Editing a minibinder against the bacterial UPF0102 protein E3J79_02255

Target sequence: MITKQKALGNRGEKLVADKLEKQGFTILARNYRKQFGEIDLIASNKDLLIFVEVKLRSSNNIDLAELIVPVKQRRISAAAKAYIAEKNYTNKFCRFDVALIYTAADTPCITYIANAFYVCD

Starting binder sequence: MKKNKLFIIIDKNPLDKDGKDIKFVYEFELGYEDDDGDIKYKVVAAIKKKPSKEKLKKILEIVEKAGEKAKDFKEEDYQKIKEEIKKVLKQ

The predicted pose of the binder on its target:
Amino acid sequence: MITKQKALGNRGEKLVADKLEKQGFTILARNYRKQFGEIDLIASNKDLLIFVEVKLRSSNNIDLAELIVPVKQRRISAAAKAYIAEKNYTNKFCRFDVALIYTAADTPCITYIANAFYVCD
Amino acid sequence: MKKNKLFIIIDKNPLDKDGKDIKFVYEFELGYEDDDGDIKYKVVAAIKKKPSKEKLKKILEIVEKAGEKAKDFKEEDYQKIKEEIKKVLKQ
């Protein structure tokens, strides 16, 4: 049985991807996974290669302290570096974004945070 | 939930038309998904201060009420919602 919260989260992830496409991004990968890290969405436009972490939340607070802990940032960064090497995307600017999907209400609410963190080792 | 076709997106540091970040800006977009699954986005406000939790709650209530009633989403509907949201953001 799919819960209301899970259904809203699934729709929110779809809406994030649709939003990026409308902004001129091409979705390159979904749920890109390595043993050492994972990225929910990877997209590119002419100048940018972006790596998006999608988080489900019950709070509508836009507080960066609740976003991505350093361990998770390192795992996302490692997966991003692997993707760049595998696909030869060495000539684009890279950016790490976070999409927060508020799931406590019937209406989807998405907070999109560009440049949420920087690549890290 | 196909019934509620309206939603809100808050972009922190949104991109301009040239793909460059507009730093220190929170941009509010109203999204509408039609019966064919096509989605349209319209900017309703852009502010420099992080919106409070209480203001976000009020904005979500505005969008939810409008979405429960909407069968078609016309420009007049968008303008009404835009003004309601702007009023909340100015409080």
């Amino acid at each position: 049985m799919i819960t209301k919260q899970k259904a809203l989260g699934n729709r929110g992830e779809k809406l994030v991807a649709d939003k990026l496409e409308k902004q001129g991004f091409t979705i390159l990968a979904r749920n890109y996974r390595k043993q050492f890290g994972e990225i929910d969405l990877i997209a590119s436009n002419k100048d940018l290669l972006i790596f998006v972490e999608v988080k489900l939340r019950s709070s509508n607070n836009i507080d960066l302290a609740e976003l991505i802990v350093p361990v998770k940032q390192r795992r996302i960064s490692a997966a991003a570096k692997a993707y760049i090497a595998e696909k030869n995307y060495t000539n684009k600017f890279c950016r790490f974004d976070v999409a927060l999907i508020y799931t406590a209400a019937d209406t989807p609410c998405i907070t999109y945070i560009a440049n949420a963190f920087y690549v890290c080792d | 939930m196909k019934k509620n076709k309206l939603f809100i997106i808050i972009d922190k540091n949104p991109l301009d038309k040239d793909g460059k970040d507009i730093k220190f800006v929170y941009e509010f977009e109203l999204g509408y998904e039609d019966d064919d699954g096509d989605i349209k986005y319209k900017v309703v406000a852009a502010i420099k201060k992080k919106p409070s939790k209480e203001k976000l709650k009020k904005i979500l209530e505005i969008v939810e009420k409008a979405g429960e009633k909407a069968k078609d989403f016309k420009e007049e509907d968008y303008q009404k919602i835009k003004e309601e949201i702007k009023k909340v953001l100015k409080q």

Every structure and effect described here was predicted, and none was measured.

For the binder carrying p.Lys12Glu/p.Asn13Trp, predicted association with the target was strongly disfavored relative to the starting design, which remained the baseline, the best design so far. Binder Lys12, in the first strand, had formed backbone hydrogen bonds with target Tyr112 and Ala114 and rested against Ile113. Binder Asn13 had only grazed target Ala114. The variant could not be placed reliably; the reversed charge or the bulky indole may have disturbed the strand pairing.

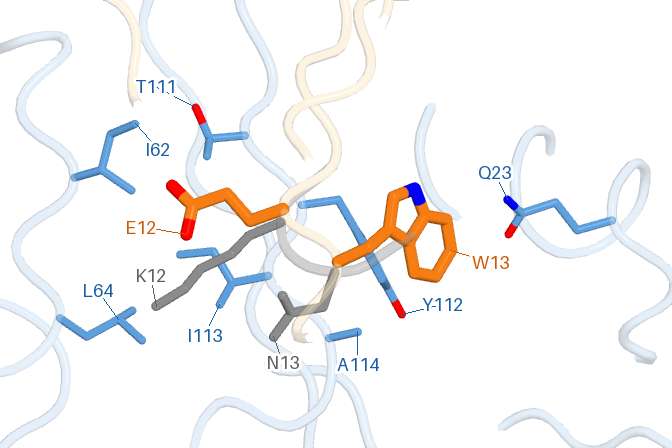
The p.Lys12Glu/p.Asn13Trp edits, with old side chains in gray, new ones in orange, and target residues including Tyr112, Ile113 and Ala114 in blue. These views use one predicted model apiece and draw its polar contacts as dashes; the text follows the consensus of the predictions, so the two can differ.

When p.Asp11Leu/p.Lys40Ala/p.Tyr41Asp was introduced into the baseline, predicted binding was greatly weakened. Binder Asp11 had formed a salt bridge with target Lys19, and binder Tyr41, in the third strand, had lain against target Lys19 and Lys22. Binder Lys40 had no lasting contact. No dependable complex emerged, perhaps because aspartate could not replace an aromatic ring against the long lysine side chains.

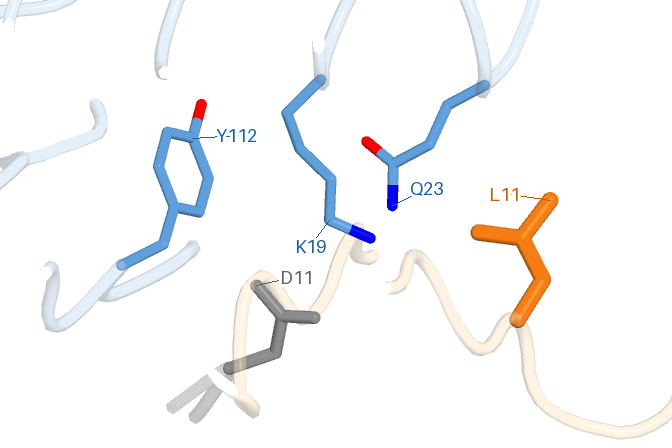
The p.Asp11Leu edit, overlaid on the earlier pose, with target Lys19, Gln23 and Tyr112.

Relative to the baseline, p.Pro14Arg/p.Gly19Lys made the design a better predicted binder, and both edits were carried forward. Binder Arg14, in the first strand, brushed target Tyr118, where proline had made no stable contact. The new loop lysine lost glycine's faint contact with target Leu48. These small differences did not explain the gain.

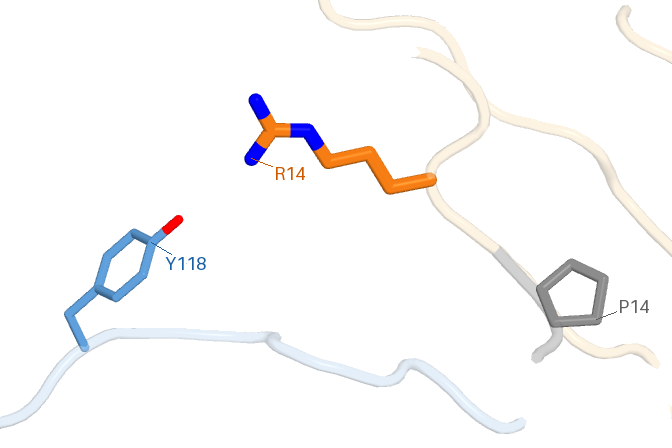
The p.Pro14Arg edit near target Tyr118, with the old binder overlaid on the new pose.

With p.Lys5Gln/p.Glu33Lys, the binder was predicted to underperform the baseline by a wide margin. Binder Glu33, in the second strand, had formed a salt bridge with target Arg11, which binder Lys5 had grazed. Neither replacement engaged the target, and binder Lys3, Asn4 and Ile9 also lost contacts. A positive charge at binder position 33 plausibly repelled the arginine, although that edit was not tested alone.

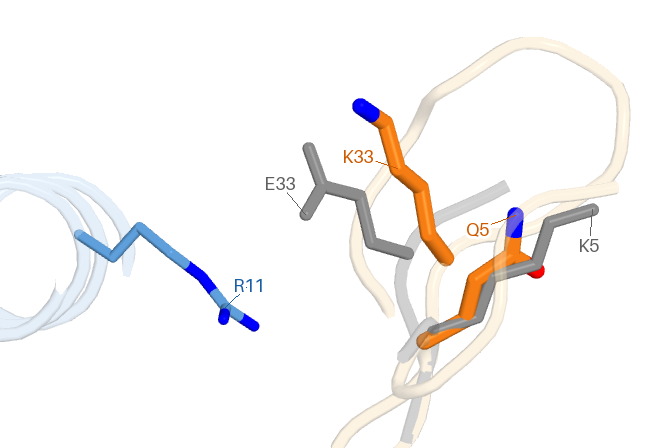
The p.Lys5Gln/p.Glu33Lys edits with target Arg11.

For the binder carrying p.Leu6Pro/p.Pro51Leu, modelled association was strongly disfavored relative to the baseline. Binder Pro6 settled against target Thr107, which leucine had scarcely reached, but binder Leu51 lost the loop's contact with target Ile62. The binder shifted, and its Asn4 lost hydrogen bonds to target Arg11 and Thr107. Because proline restricts the backbone, adding one and removing another may have reshaped both segments.

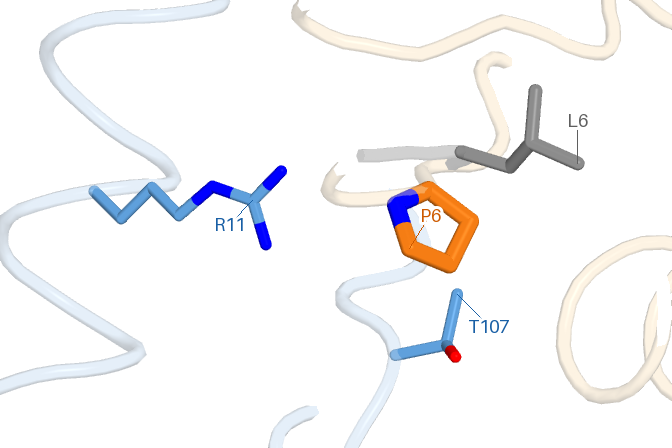
The p.Leu6Pro edit with target Arg11 and Thr107.

When p.Lys12Phe/p.Lys50Arg was introduced, predicted binding was weakened. Binder Phe12 kept the backbone bond to target Tyr112 and extended its packing from target Ile113 to Ile62 and Leu64. In the binder loop, Arg50 hydrogen-bonded to the backbone of target Ile62 but lacked lysine's salt bridge with target Asp63. The added contacts brought no net benefit, possibly because the ring was too bulky for this site.

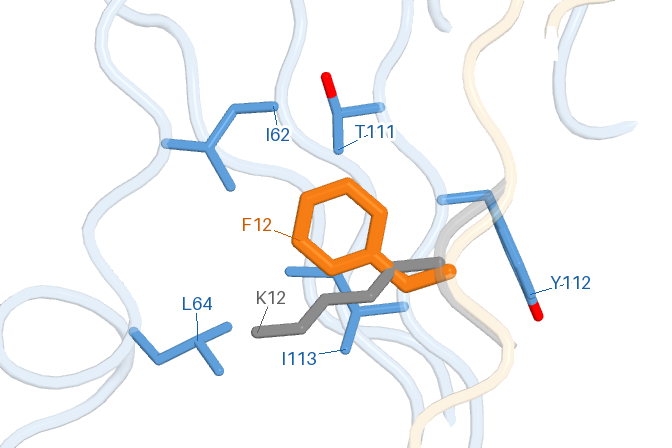
The p.Lys12Phe edit with target Ile62, Leu64, Tyr112 and Ile113.

Relative to the baseline, p.Glu29Pro/p.Pro51Arg/p.Lys53Ala made the design a far poorer predicted binder. Binder Glu29 had paired with target Lys19, binder Pro51 had touched target Ile62, and binder Lys53 had lain against target Asn60 and Asn61. The variant had no trustworthy placement. Proline lacks a backbone amide hydrogen and may have disrupted the second strand, but any of these edits could have contributed.

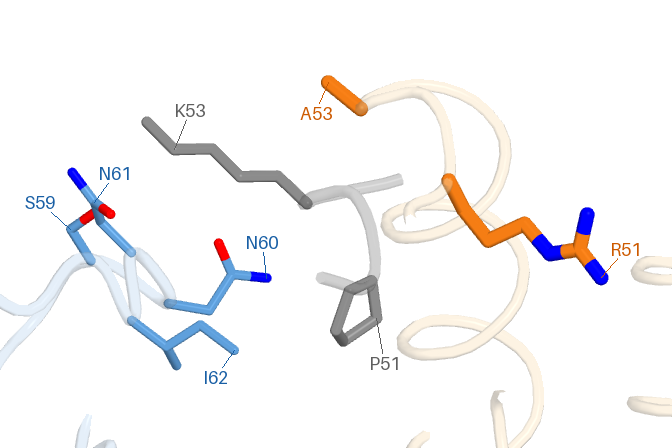
The p.Pro51Arg/p.Lys53Ala edits, overlaid on the earlier pose, with target Ser59 through Ile62.

With p.Lys12Val/p.Glu64Asp, the binder was predicted to outperform the baseline and replaced it. Binder Val12 retained the backbone bond to target Tyr112 and the packing against Ile113, while binder Phe24 now reached target Leu64. Valine is compact and favors strands, so it may have suited this hydrophobic site better than lysine, glutamate or phenylalanine. In the first helix, binder Asp64 stayed near the like charge of target Asp106 but gained a hydrogen bond to target Thr107. Either edit could have supplied the benefit.

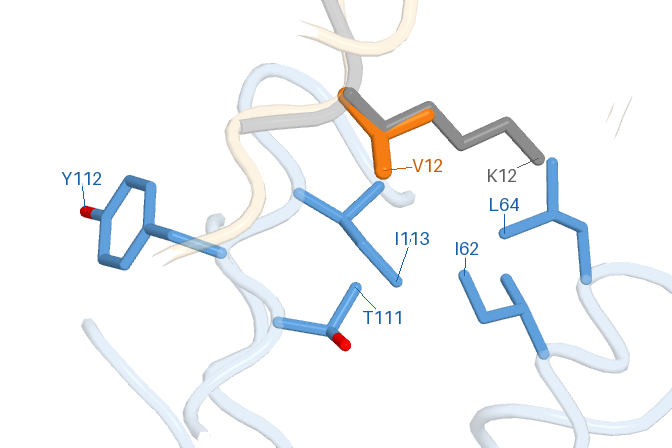
The p.Lys12Val edit with target Leu64, Tyr112 and Ile113.

For the binder carrying p.Phe7Tyr/p.Tyr26Gln/p.Glu29Arg, computed association was heavily disfavored relative to the new baseline. Binder Phe7 had nestled against target Leu15 and Pro108, and binder Tyr26 against target Ile62. The edits made both positions more polar and turned binder Glu29, a partner of target Lys19, positive. Poorer packing and repulsion were plausible causes, but there was no reliable complex in which to check them.

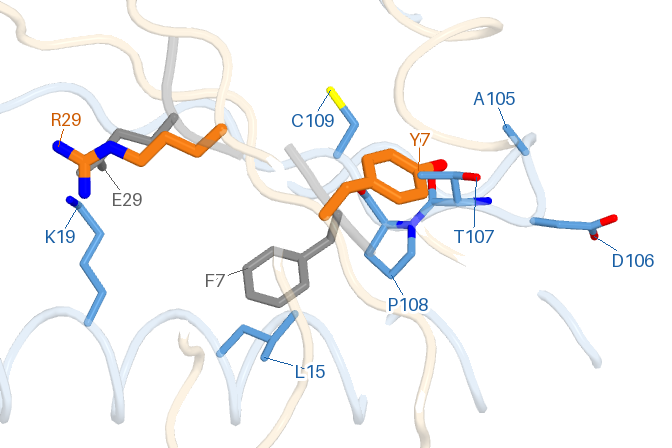
The p.Phe7Tyr/p.Glu29Arg edits, overlaid on the earlier pose, with target Leu15, Lys19 and Pro108.

When p.Asn4Leu/p.Leu60Arg was introduced, predicted binding was greatly weakened. Binder Leu4 lost asparagine's hydrogen bonds to target Arg11 and Thr107. Binder Leu60, in the first helix, had covered target Tyr102, Thr107 and Cys109; arginine exchanged the Thr107 contact for target Asn60 and hydrogen-bonded to Tyr102. Placing a charge against this partly nonpolar patch may have cost more than the new bond returned.

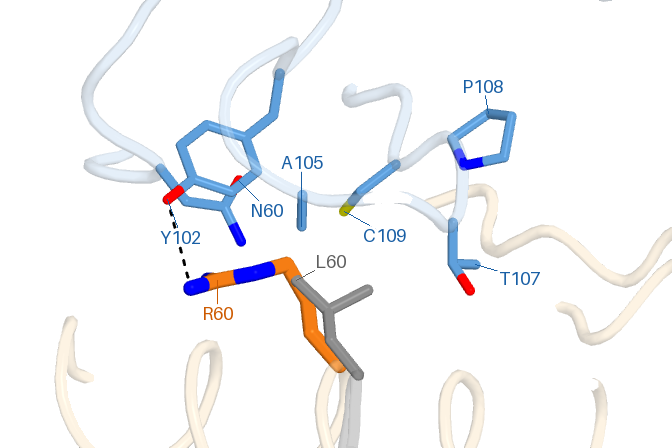
The p.Leu60Arg edit with target Asn60, Tyr102, Thr107 and Cys109.

Relative to the baseline, p.Ile9Asp/p.Glu33Ile/p.Phe73Pro made the design a much poorer predicted binder. Binder Asp9 gained a salt bridge with target Lys19 but gave up isoleucine's packing against target Ile110. Binder Glu29 lost its own bridge to that lysine, suggesting that one acid had merely displaced another. Binder Ile33 could not pair with target Arg11, and binder Pro73, outside the interface, might have affected the fold.

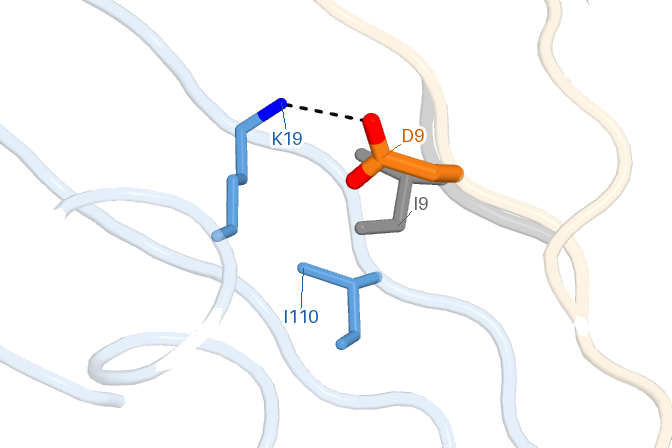
The p.Ile9Asp edit with target Lys19 and Ile110.

With p.Val43Pro/p.Lys57Asp/p.Lys82Ile, the binder outperformed the baseline in the predictions, and all three edits were kept. Binder Asp57, in the first helix, hydrogen-bonded to target Asn60, which lysine had only skimmed. A short carboxylate is a good partner for an amide, although indirect help from binder positions 43 and 82, neither in steady contact, could not be excluded. Binder Asn4 lost its hydrogen bonds and binder Glu33 its salt bridge, so those contacts appeared dispensable here.

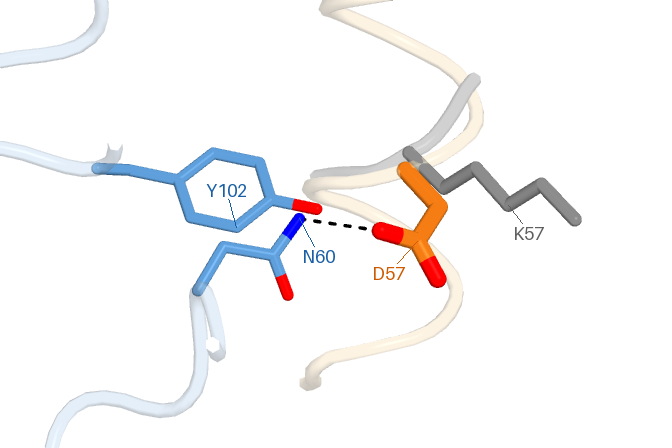
The p.Lys57Asp edit with target Asn60 and Tyr102.

For the binder carrying p.Asp11Gln/p.Ser52Thr, predicted association was on par with the baseline, which stayed in place. Binder Gln11 traded the salt bridge with target Lys19 for packing against target Tyr112, and binder Arg14 gained contacts with target Asn115 and Tyr118. Binder loop position 52 remained uninvolved. The gains and the loss apparently balanced.

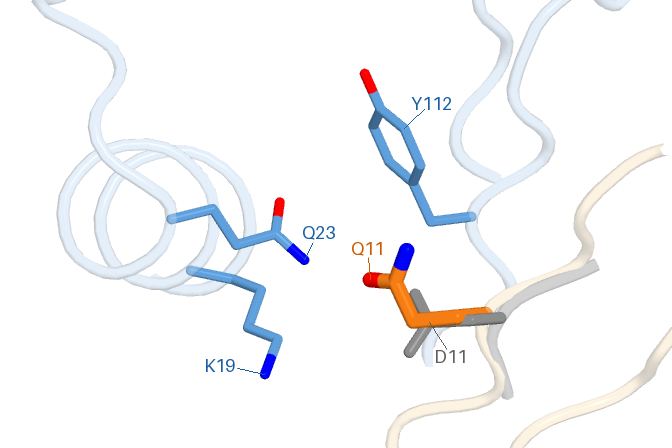
The p.Asp11Gln edit with target Lys19, Gln23 and Tyr112.

When p.Ile10Gln/p.Asn13Tyr/p.Lys50Met was introduced, modelled binding was sharply weakened. Binder Gln10 preserved the backbone bonds to target Ile110 and Tyr112 and added a hydrogen bond to Thr111, while binder Tyr13 found no partner. Binder Met50 lost the hydrogen bond to the backbone of target Ile62, and binder Leu56 lost its packing there. A polar residue in the paired strand, or a looser hold on that target loop, may have been responsible.

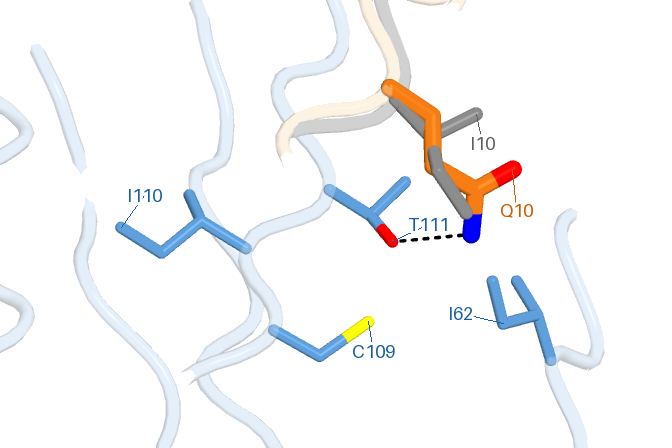
The p.Ile10Gln edit with target Ile62, Cys109, Ile110 and Thr111.

Relative to the baseline, p.Asn4Lys/p.Glu33Ile/p.Asp57Glu made the design a poorer predicted binder. Binder positions 4 and 33 had no lasting contact before or after this step. Binder Glu57 kept aspartate's charge but lost its hydrogen bond to target Asn60. This suggested that side-chain length mattered, although the other edits also made the binder more positive.

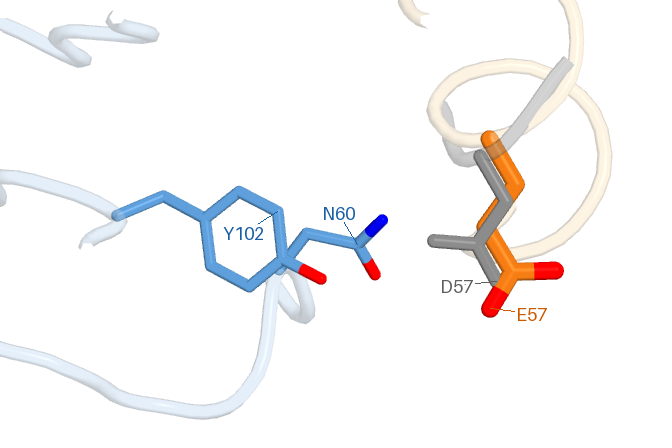
The p.Asp57Glu edit with target Asn60 and Tyr102.

With p.Asp11Gln/p.Asp21Ser/p.Lys50Pro, the binder was predicted to perform like the baseline, and the edits were not kept. Binder Gln11 again exchanged target Lys19 for Tyr112, and binder position 21 had no steady contact either way. Binder Pro50 gave up lysine's contacts with target Ile62, while binder Arg14 gained a bond to the backbone of target Asn115. Binder Lys50 therefore seemed replaceable, making its lost bond an unlikely sole cause of the drop in the step containing p.Lys50Met.

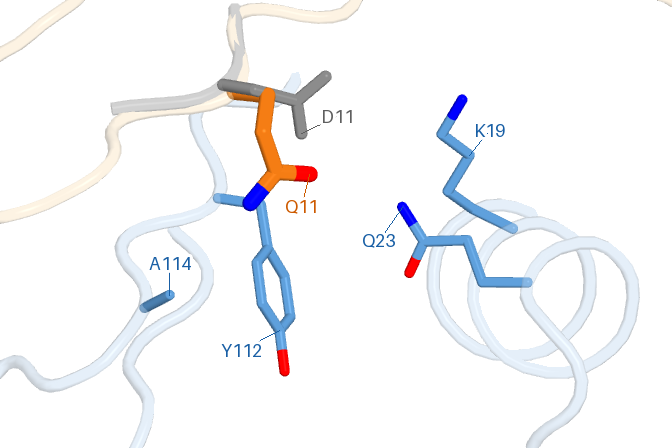
The p.Asp11Gln edit with target Lys19, Tyr112 and Ala114.

For the binder carrying p.Asp11Gln/p.Gly67Asn, computed association was on par with the baseline, which was retained. Binder Gln11 once more leaned on target Tyr112 in place of the salt bridge. Binder Asn67, in the first helix, added a hydrogen bond to target Thr107, and binder Asn4 and Lys53 gained contacts, but binder Tyr41 lost its bond to the backbone of target Lys19. The rearrangement offered no evident net advantage.

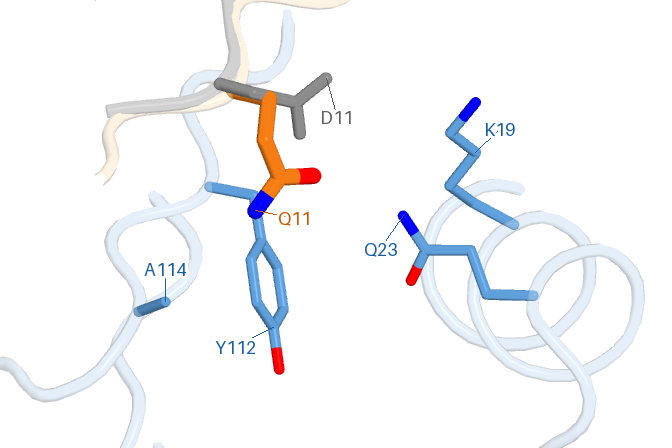
The p.Asp11Gln edit with target Lys19, Gln23, Tyr112 and Ala114.

The best design overall carried p.Lys12Val/p.Pro14Arg/p.Gly19Lys/p.Val43Pro/p.Lys57Asp/p.Glu64Asp/p.Lys82Ile. It was predicted to bind far better than the starting design, with a confidently modelled interface.

Final binder sequence: MKKNKLFIIIDVNRLDKDKKDIKFVYEFELGYEDDDGDIKYKPVAAIKKKPSKEKLDKILEIVDKAGEKAKDFKEEDYQKIIEEIKKVLKQ

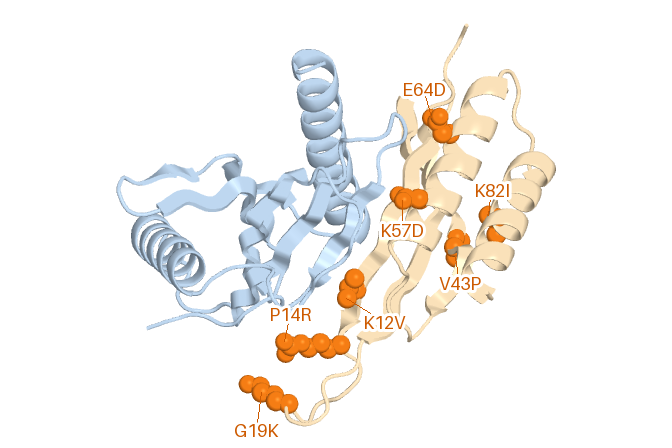
The whole final complex, with the target in pale blue, the binder in pale orange, and side chains that differ from the start as orange spheres.

The predictions favored a binder strand whose positions 8, 10 and 12 paired through the backbone with the target stretch from Pro108 to Ala114. Its preferred side chains were hydrophobic: Phe7 against target Leu15 and Pro108, isoleucines at binder positions 8 to 10, and a compact Val12 against target Leu64 and Ile113. Binder Pro51 and Leu56 added nonpolar cover for target Ile62, as binder Leu60 did for target Tyr102 and Cys109.

Around this core, the favored design met target Lys19 with acidic binder Glu29 and aromatic binder Tyr41, while binder position 11 accepted aspartate or glutamine. Short acids at binder positions 57 and 64 hydrogen-bonded to target Asn60 and Thr107, respectively, and binder Arg14 reached target Tyr118.

Because every step combined edits, preferences at single positions remained inferences. The predictions disfavored binders with polar replacements at positions 7, 9, 10 or 60, glutamate or phenylalanine at 12, a large aromatic at 13, positive charge at 29 or 33, proline at 6 or 29, or the loss of Tyr41 or Pro51. They favored keeping the paired strand and its nonpolar packing intact over trading that packing for extra polar bonds.